# A minibinder against a PorT family protein

The target was a PorT family protein from a Sphingobacteriales bacterium.

Target sequence: MKKIINSLAVLFILITGLQAQSPRIGFNAGVLLSKYKMTEQNVTVSSDNRVGFNAGIMADVPVGKDFSFQPGLSFLQKGGKTSESFFGATISSTTSLNYLELPLNFVYKIKSKTGSFLIGAGPCMSYALSGKNKVTDGSGNTESHNIKFGSSDSSDLKRFEFSGNILAGYEFAGGFFASINYNIGLSNLDPQGGTKAKNYYAGLRIGYLLPMKGKKK

Starting binder: DHYSRNFIRFFFGLAVLGRILNPDKYEERGKKLEKLYKGKSEKIKEKFYEKIMELAEIVIEKLHDKEELEKEIEESLDEMEEILEEED

This is the structural model for those sequences.
Amino acid sequence: MKKIINSLAVLFILITGLQAQSPRIGFNAGVLLSKYKMTEQNVTVSSDNRVGFNAGIMADVPVGKDFSFQPGLSFLQKGGKTSESFFGATISSTTSLNYLELPLNFVYKIKSKTGSFLIGAGPCMSYALSGKNKVTDGSGNTESHNIKFGSSDSSDLKRFEFSGNILAGYEFAGGFFASINYNIGLSNLDPQGGTKAKNYYAGLRIGYLLPMKGKKK
Amino acid sequence: DHYSRNFIRFFFGLAVLGRILNPDKYEERGKKLEKLYKGKSEKIKEKFYEKIMELAEIVIEKLHDKEELEKEIEESLDEMEEILEEED
């Protein structure tokens, strides 16, 4: 743990030390619609969307004239819902997954009178914190199961997820912004590897980027 | 217990089974089962539920063999009818 924290601190210091101007620190929060898809033997099934929430911190680090690097660290809820009918009986489930998300977006800013339009993309890494699956059977009984994260034969889902992110939005001159993003899972969540399982989400976020303390000409 | 050891494969099988049992091919048998199910005790409904869960795991095993899968489905539908025709 200490070596990982020190390595991240060194990387952050190096990035900030190489930047020409005024990095900003900010925060954001939002809502999202998430689902999962599973594929085996060329058959794909998709869950219904589940509403989730996110909140986090971010930096805005200028890396060119109209470009910024925007790393972040967010708490984020993903998951999905399913409902399957069997001759009058219904089996449904709600999967809730809590992640710590590290988006690493590169953002192009298009200046306007009142602020800037934003368009960006980047990789995203997520670490699973906890998860739960509620199943309601055809008799109306509900059972909850805590999801086991890991890479062993007894694990339900992998703990680490790699994904791609795209975003568009608007930042006002005062530092408030709103954006939408689409997050596309790239790594397989199945610890056994027999079925391809991936998370997907679309999000709506608002936030605020604080001015950097110090002098700017 | 009745759930698969592989969490993801279990829910995949359940979703595929739901799609397989809804086509026109099984409509007549499905309507019969639906009428029988609604009138049964909780004990018999639980047996029906357990049979569905067993079939979901079989679907995963036989997904690549259409002829064998259809045989297993027909046998399971017969067993479901027997379960739902039981009286307490």
């Amino acid at each position: 743990m200490k070596k990982i924290i020190n390595s991240l601190a060194v990387l952050f210091i190096l990035i900030t030390g190489l930047q020409a101007q005024s990095p900003r620190i900010g925060f954001n929060a939002g809502v999202l619609l998430s689902k999962y898809k599973m594929t085996e033997q060329n058959v794909t099934v998709s869950s219904d969307n589940r509403v989730g929430f996110n909140a986090g911190i971010m930096a805005d680090v200028p890396v060119g004239k109209d470009f910024s690097f925007q790393p972040g660290l967010s708490f984020l809820q993903k998951g999905g819902k399913t409902s399957e009918s069997f001759f009058g009986a219904t089996i449904s489930s709600t999967t809730s997954l809590n992640y710590l998300e590290l988006p690493l977006n590169f953002v192009y800013k298009i200046k306007s009178k009142t602020g800037s339009f934003l368009i960006g993309a980047g990789p995203c890494m997520s670490y699973a914190l906890s998860g739960k699956n509620k199943v309601t059977d055809g008799s109306g009984n509900t059972e909850s199961h805590n999801i086991k994260f890991g890479s062993s034969d007894s694990s339900d889902l992998k703990r680490f997820e790699f994904s791609g992110n795209i975003l568009a939005g608007y930042e006002f001159a005062g530092g408030f912004f709103a954006s939408i993003n689409y997050n596309i899972g790239l790594s397989n969540l199945d610890p056994q590897g027999g079925t391809k399982a991936k998370n997907y989400y679309a999000g709506l976020r608002i936030g605020y980027l604080l001015p950097m303390k110090g002098k700017k000409k | 217990d009745h759930y698969s050891r592989n969490f993801i494969r279990f829910f995949f099988g359940l979703a595929v089974l739901g799609r397989i049992l809804n086509p026109d091919k099984y409509e007549e048998r499905g309507k019969k089962l639906e009428k029988l199910y609604k009138g049964k005790s909780e004990k018999i409904k639980e047996k029906f539920y357990e049979k569905i869960m067993e079939l979901a795991e079989i679907v995963i095993e036989k997904l690549h063999d259409k002829e064998e899968l259809e045989k297993e489905i027909e046998e399971s539908l017969d067993e479901m009818e027997e379960i739902l025709e039981e009286e307490d």

Every structure and every verdict on binding here came from computation, not from experiment.

## Helix 1 and the target's strands

The first mutant was Leu14→Met/Gly18→Ser/Leu33→Phe. Binder Leu14 lay against target Phe86 and Ile91, Gly18 grazed target Glu84 and Phe86, and Leu33 met target Phe87. Adding these changes was predicted to weaken binding, so the starting design remained the parent sequence. Ser18 hydrogen-bonded to target Glu84 and the other replacements kept their partners, but binder Phe11 and Glu34 lost contacts, suggesting disturbed packing nearby.

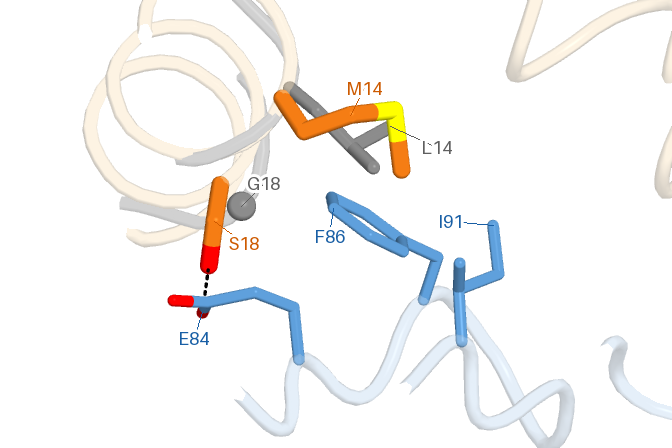
Leu14→Met and Gly18→Ser beside target Glu84, Phe86 and Ile91, with old side chains gray, new ones orange and target residues blue. Each close-up shows one of several predicted models, with close polar atoms joined by dashes; the description keeps to bonds found in a majority of the models.

Next came Ala15→Tyr/Gly18→His/Phe48→Leu. Besides Gly18, this involved binder Ala15, on target Val45, and Phe48, on target Phe87 and Ala89. Introducing the changes lowered the predicted affinity, and they were dropped. The mutant could not be placed reliably on the target. Two new rings on helix 1 may have crowded the interface, or Leu48 may have offered too little surface.

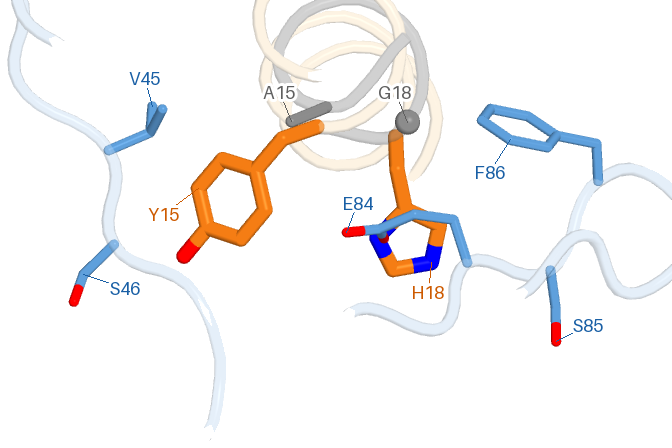
Gly18→His and Ala15→Tyr near target Val45, Glu84 and Phe86.

Ile8→Leu/Ala15→Ile/Ile60→Pro revisited position 15. Binder Ile8 sat among target Met38, Leu157, Asp190, Thr195 and Ala197, while Ile60 had no lasting partner. All told, this mutant was predicted to bind more strongly, and it became the parent sequence. Ile15 reached beyond target Val45 to Thr82 and Glu84, plausibly filling space that alanine had left empty. Leu8 lost only target Thr195, Pro60 brushed target Glu40, and binder Leu63 gained target Val43. No single change could be credited.

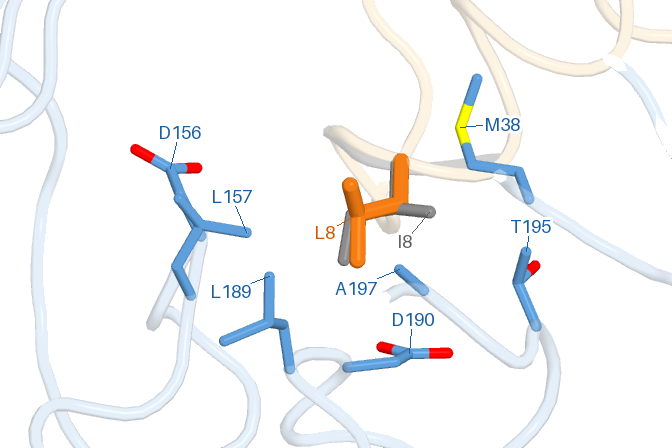
Ile8→Leu among target Met38, Leu157, Asp190, Thr195 and Ala197.

In Arg9→Lys/Val16→Thr/Glu42→Arg, the original binder residues were largely polar in their contacts: Arg9 formed a salt bridge with target Glu40 and Glu42 a hydrogen bond with target Ser139, while Val16 skimmed target Val43 and Val45. The predicted effect on binding was about neutral, and the parent sequence stood. Lys9 kept the bridge, Thr16 stayed marginal, and Arg42 bonded to target Asn141 instead, apparently an even trade.

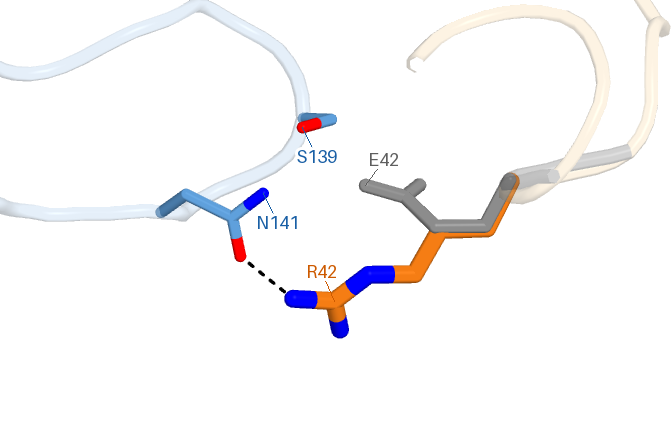
Glu42→Arg beside target Ser139 and Asn141.

## Around target Phe86 and Phe87

Asn6→Gln/Phe48→Asp/Met80→Ser altered binder Asn6, hydrogen-bonded to target Asp190 and Gln192, along with Phe48 and Met80, the latter just within reach of target Phe87. Predicted recognition of the target was far poorer than with the parent sequence, which was kept. No dependable binding mode emerged. A carboxylate would suit the greasy Phe87 and Ala89 patch of the target badly, and both mutants lacking the Phe48 ring had failed to settle, although each carried other changes.

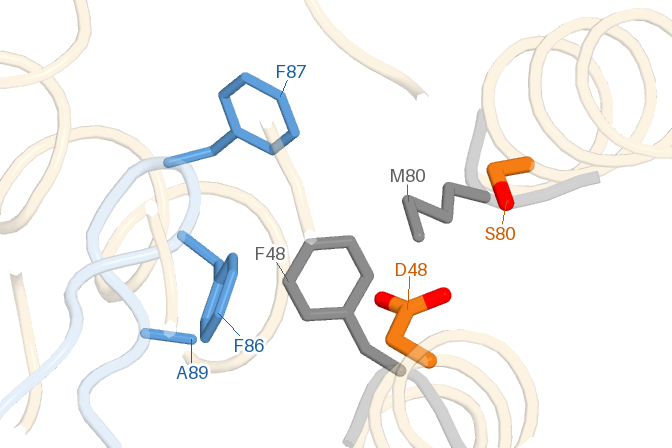
Phe48→Asp and Met80→Ser, laid onto the parent sequence's pose, near target Phe86, Phe87 and Ala89.

The next mutant was Phe7→Ile/Arg19→Phe/Leu77→Met. Binder Phe7 spanned target Asn133, Ile147 and Asp156, Arg19 rested on target Val45, and Leu77 touched target Phe87. These changes were expected to render the binder far less potent, and were discarded. Met77 held its contact, but Ile7 retained only target Asp156 and Phe19 found no stable partner. The lost reach at positions 7 and 19 was the likeliest cause.

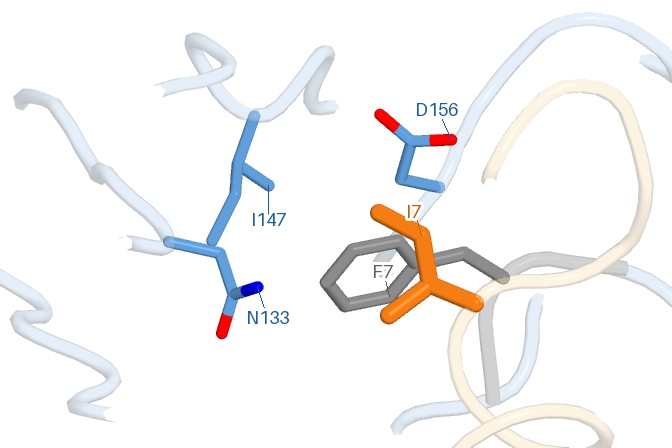
Phe7→Ile with target Asn133, Ile147 and Asp156.

Gly18→Lys/Leu21→Tyr/Ile52→Val returned to position 18 and also changed binder Leu21, against target Phe86 and Phe87, and Ile52, against target Phe86. Adding this set was predicted to make binding much weaker, so it was not kept. Lys18 made a salt bridge with target Glu84, Tyr21 kept both rings, and Val52 touched target Phe86 and Ile91. Elsewhere, binder Tyr49 lost its hydrogen bond to the backbone of target Thr90, and Phe7 and Leu8 each lost a partner. The contacts did not single out a culprit.

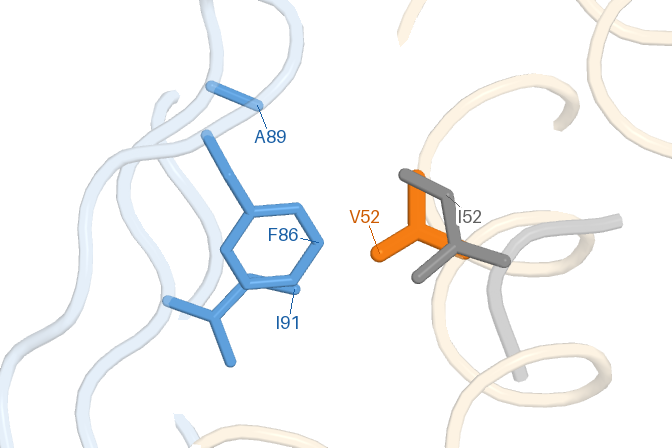
Ile52→Val near target Phe86, Ala89 and Ile91.

## The faces of helices 1 and 3

Phe11→Asn/Gly18→Lys paired the same lysine with a change at binder Phe11, which lay over target Ser93, Asn133 and Val135. Introducing the pair raised the predicted affinity, giving a new parent sequence. Asn11 hydrogen-bonded to target Tyr36 and Ser93 and touched Met38; an amide probably satisfied these hydroxyls as a phenyl ring could not. Lys18 lay along target Glu84 and Phe86 and bonded to the backbone of Ser85. Lysine was therefore unlikely to explain the preceding loss by itself, though its share in this gain was unresolved.

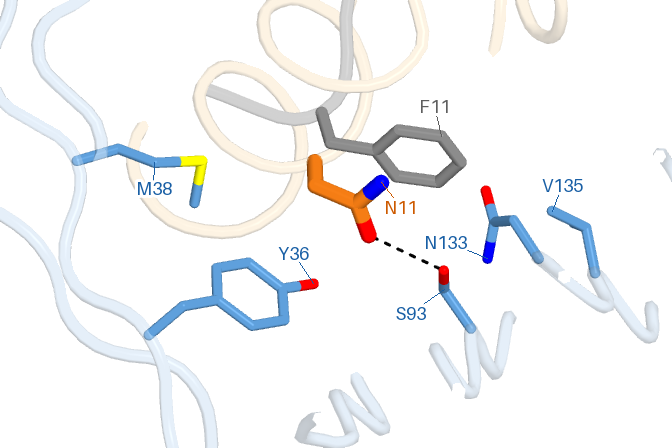
Phe11→Asn among target Tyr36, Met38, Ser93, Asn133 and Val135.

Asp1→Ser/Ile52→Leu/Ala56→Ile followed. Binder Ile52 now touched target Phe86 and Ile91, whereas Asp1 and Ala56 had no consistent contact. All told, the mutant was computed to bind more strongly, and it took over as the parent sequence. Leu52 kept the same partners, Ile56 just reached target Ile91, and Ser1 stayed free. Snugger hydrophobic packing may have outweighed the loss of polar contacts to target Asn141 and Gln41, but the contacts changed too little to be sure.

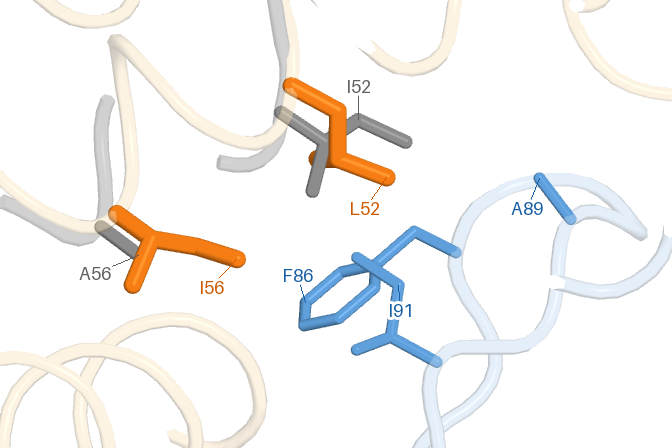
Ile52→Leu and Ala56→Ile near target Phe86, Ala89 and Ile91.

Tyr3→Leu/Ile15→Val/Lys18→Phe replaced binder Tyr3, on target Val135 and Glu143, Ile15, on target Val45 and Thr82, and Lys18, with its backbone hydrogen bond. The predicted effect on binding was strongly detrimental, and the parent sequence stayed. Val15 kept its partners, but Leu3 disengaged, and Phe18 touched target Glu84, Ser85 and Phe86 without the hydrogen bond. Binder Leu14, Leu17 and Leu21 all lost target Phe86, as though the new ring had displaced it from them.

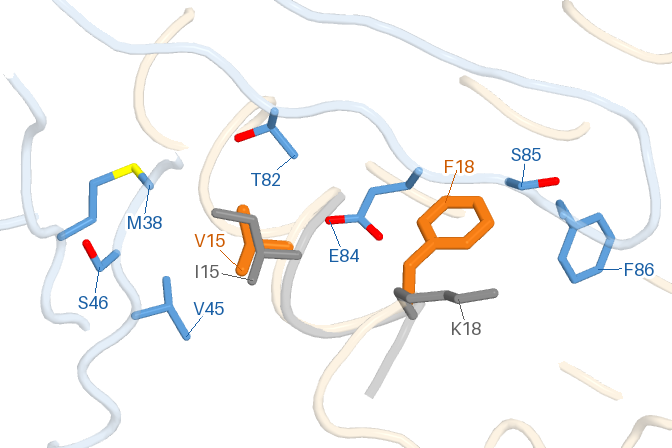
Ile15→Val and Lys18→Phe with target Val45, Thr82, Glu84, Ser85 and Phe86.

Glu46→Tyr/Met53→Trp concerned helix 3, where binder Glu46 grazed target Asn141 and Met53 leaned on target Ile91. Predicted recognition roughly equalled that of the parent sequence, which was retained. Tyr46 remained peripheral. Trp53 left target Ile91 for Val135, Asp137 and Glu143, hydrogen-bonding to Asp137, so its gains may simply have offset what it gave up.

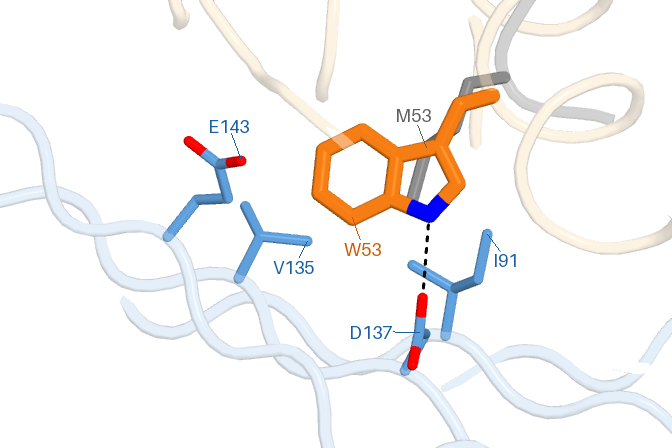
Met53→Trp with target Ile91, Val135, Asp137 and Glu143.

## The flanks of the interface

Leu8→Val/Leu17→Met/Leu33→Val exchanged three binder leucines: Leu8 on target Leu157, Asp190 and Ala197, Leu17 on target Phe86, and Leu33 on target Phe87. The changes were expected to leave the binder much less potent, and were set aside. Val8 touched target Asp190 and Thr195 but seemed too short for Leu157 and Ala197. Met17 and Val33 kept their partners, yet binder Tyr37 lost target Gly88 and Phe48 lost target Phe87, so both flanks probably loosened.

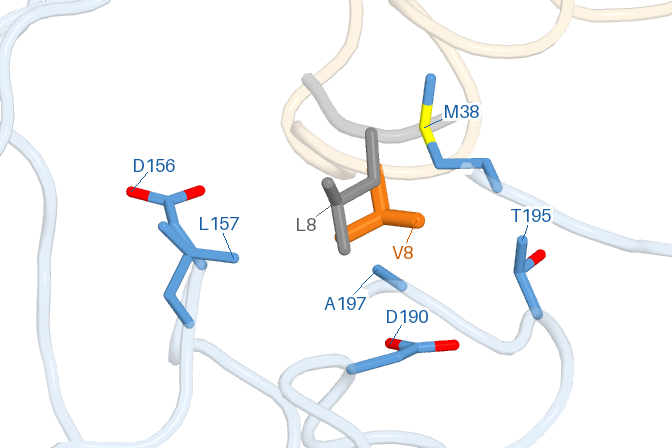
Leu8→Val near target Leu157, Asp190, Thr195 and Ala197.

Ile15→Ser/Pro60→Val/Leu63→Val again altered position 15, together with binder Pro60, which brushed target Glu40 and Gln41, and Leu63, which lay on target Gln41 and Val43. Adding these was predicted to weaken binding, leaving the parent sequence in place. Ser15 kept target Val45 but lost Thr82, Val60 had no lasting contact, and Val63 only skimmed target Gln41. Less nonpolar surface meeting the target was the likely reason.

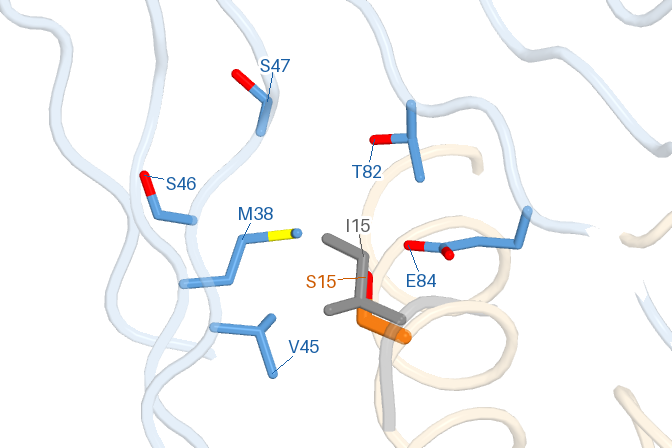
Ile15→Ser near target Val45, Thr82 and Glu84.

Arg9→Leu/Glu34→Gln removed two binder charges: Arg9, paired with target Glu40, and Glu34, lying against target Phe87. Introducing them left the predicted affinity about the same, and they were not carried forward. Gln34 kept its contact, while Leu9 gave up the salt bridge and merely grazed target Glu40 and Thr195. The bridge therefore seemed dispensable, although a new bond from binder Asn11 to target Thr95 may have compensated.

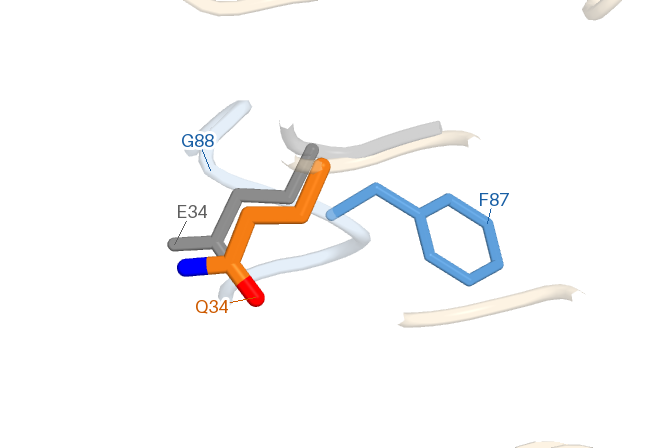
Glu34→Gln beside target Phe87 and Gly88.

Phe12→Met/Gly30→Ser/Glu34→Val changed binder Phe12, which covered target Met38, Glu40, Val43 and Val45, along with Gly30 and Glu34, both beside target Phe87. All told, this mutant was predicted to bind more weakly, and it was rejected. Met12 kept the same partners, Ser30 and Val34 both met target Phe87, and binder Tyr37 lost target Gly88. The contacts explained little, though flexible methionine may have filled the site less well than a ring.

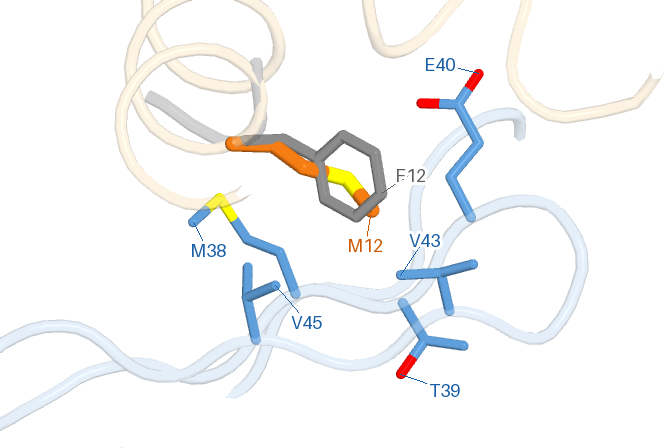
Phe12→Met with target Met38, Glu40, Val43 and Val45.

## The whole interface

The best design carried Asp1→Ser/Ile8→Leu/Phe11→Asn/Ala15→Ile/Gly18→Lys/Ile52→Leu/Ala56→Ile/Ile60→Pro. It was predicted to bind far better than the starting design, with a confidently modelled interface.

Best binder: SHYSRNFLRFNFGLIVLKRILNPDKYEERGKKLEKLYKGKSEKIKEKFYEKLMELIEIVPEKLHDKEELEKEIEESLDEMEEILEEED

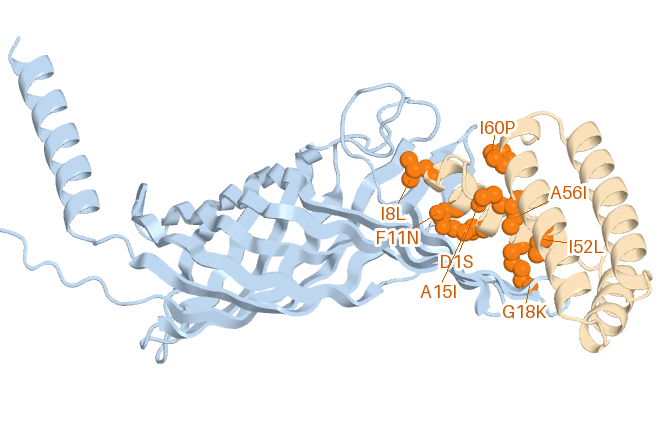
The final complex, with the target pale blue, the binder pale orange and side chains that differ from the start as orange spheres.

Because changes came in groups, the preferences at single positions were inferences. The predictions favored a hydrophobic cradle for target Phe86, Phe87, Ala89 and Ile91, built from binder Leu14, Leu17, Leu21, Leu33, Phe48, Tyr49 and Leu52. Along helix 1 they favored aromatic rings at 7 and 12, leucine at 8 reaching target Leu157 and Ala197, and isoleucine at 15 bridging target Val45 and Thr82. Polar groups suited two places: asparagine at 11, facing target Tyr36 and Ser93, and lysine at 18, reaching the backbone of target Ser85.

Binder positions 9, 16, 42, 46 and 53 appeared tolerant, and extra polar contacts did not reliably help. The predictions argued against shortening side chains at 7, 8, 15 or 63, placing rings at 15 or 18, or giving up the ring at 48, especially for a charge.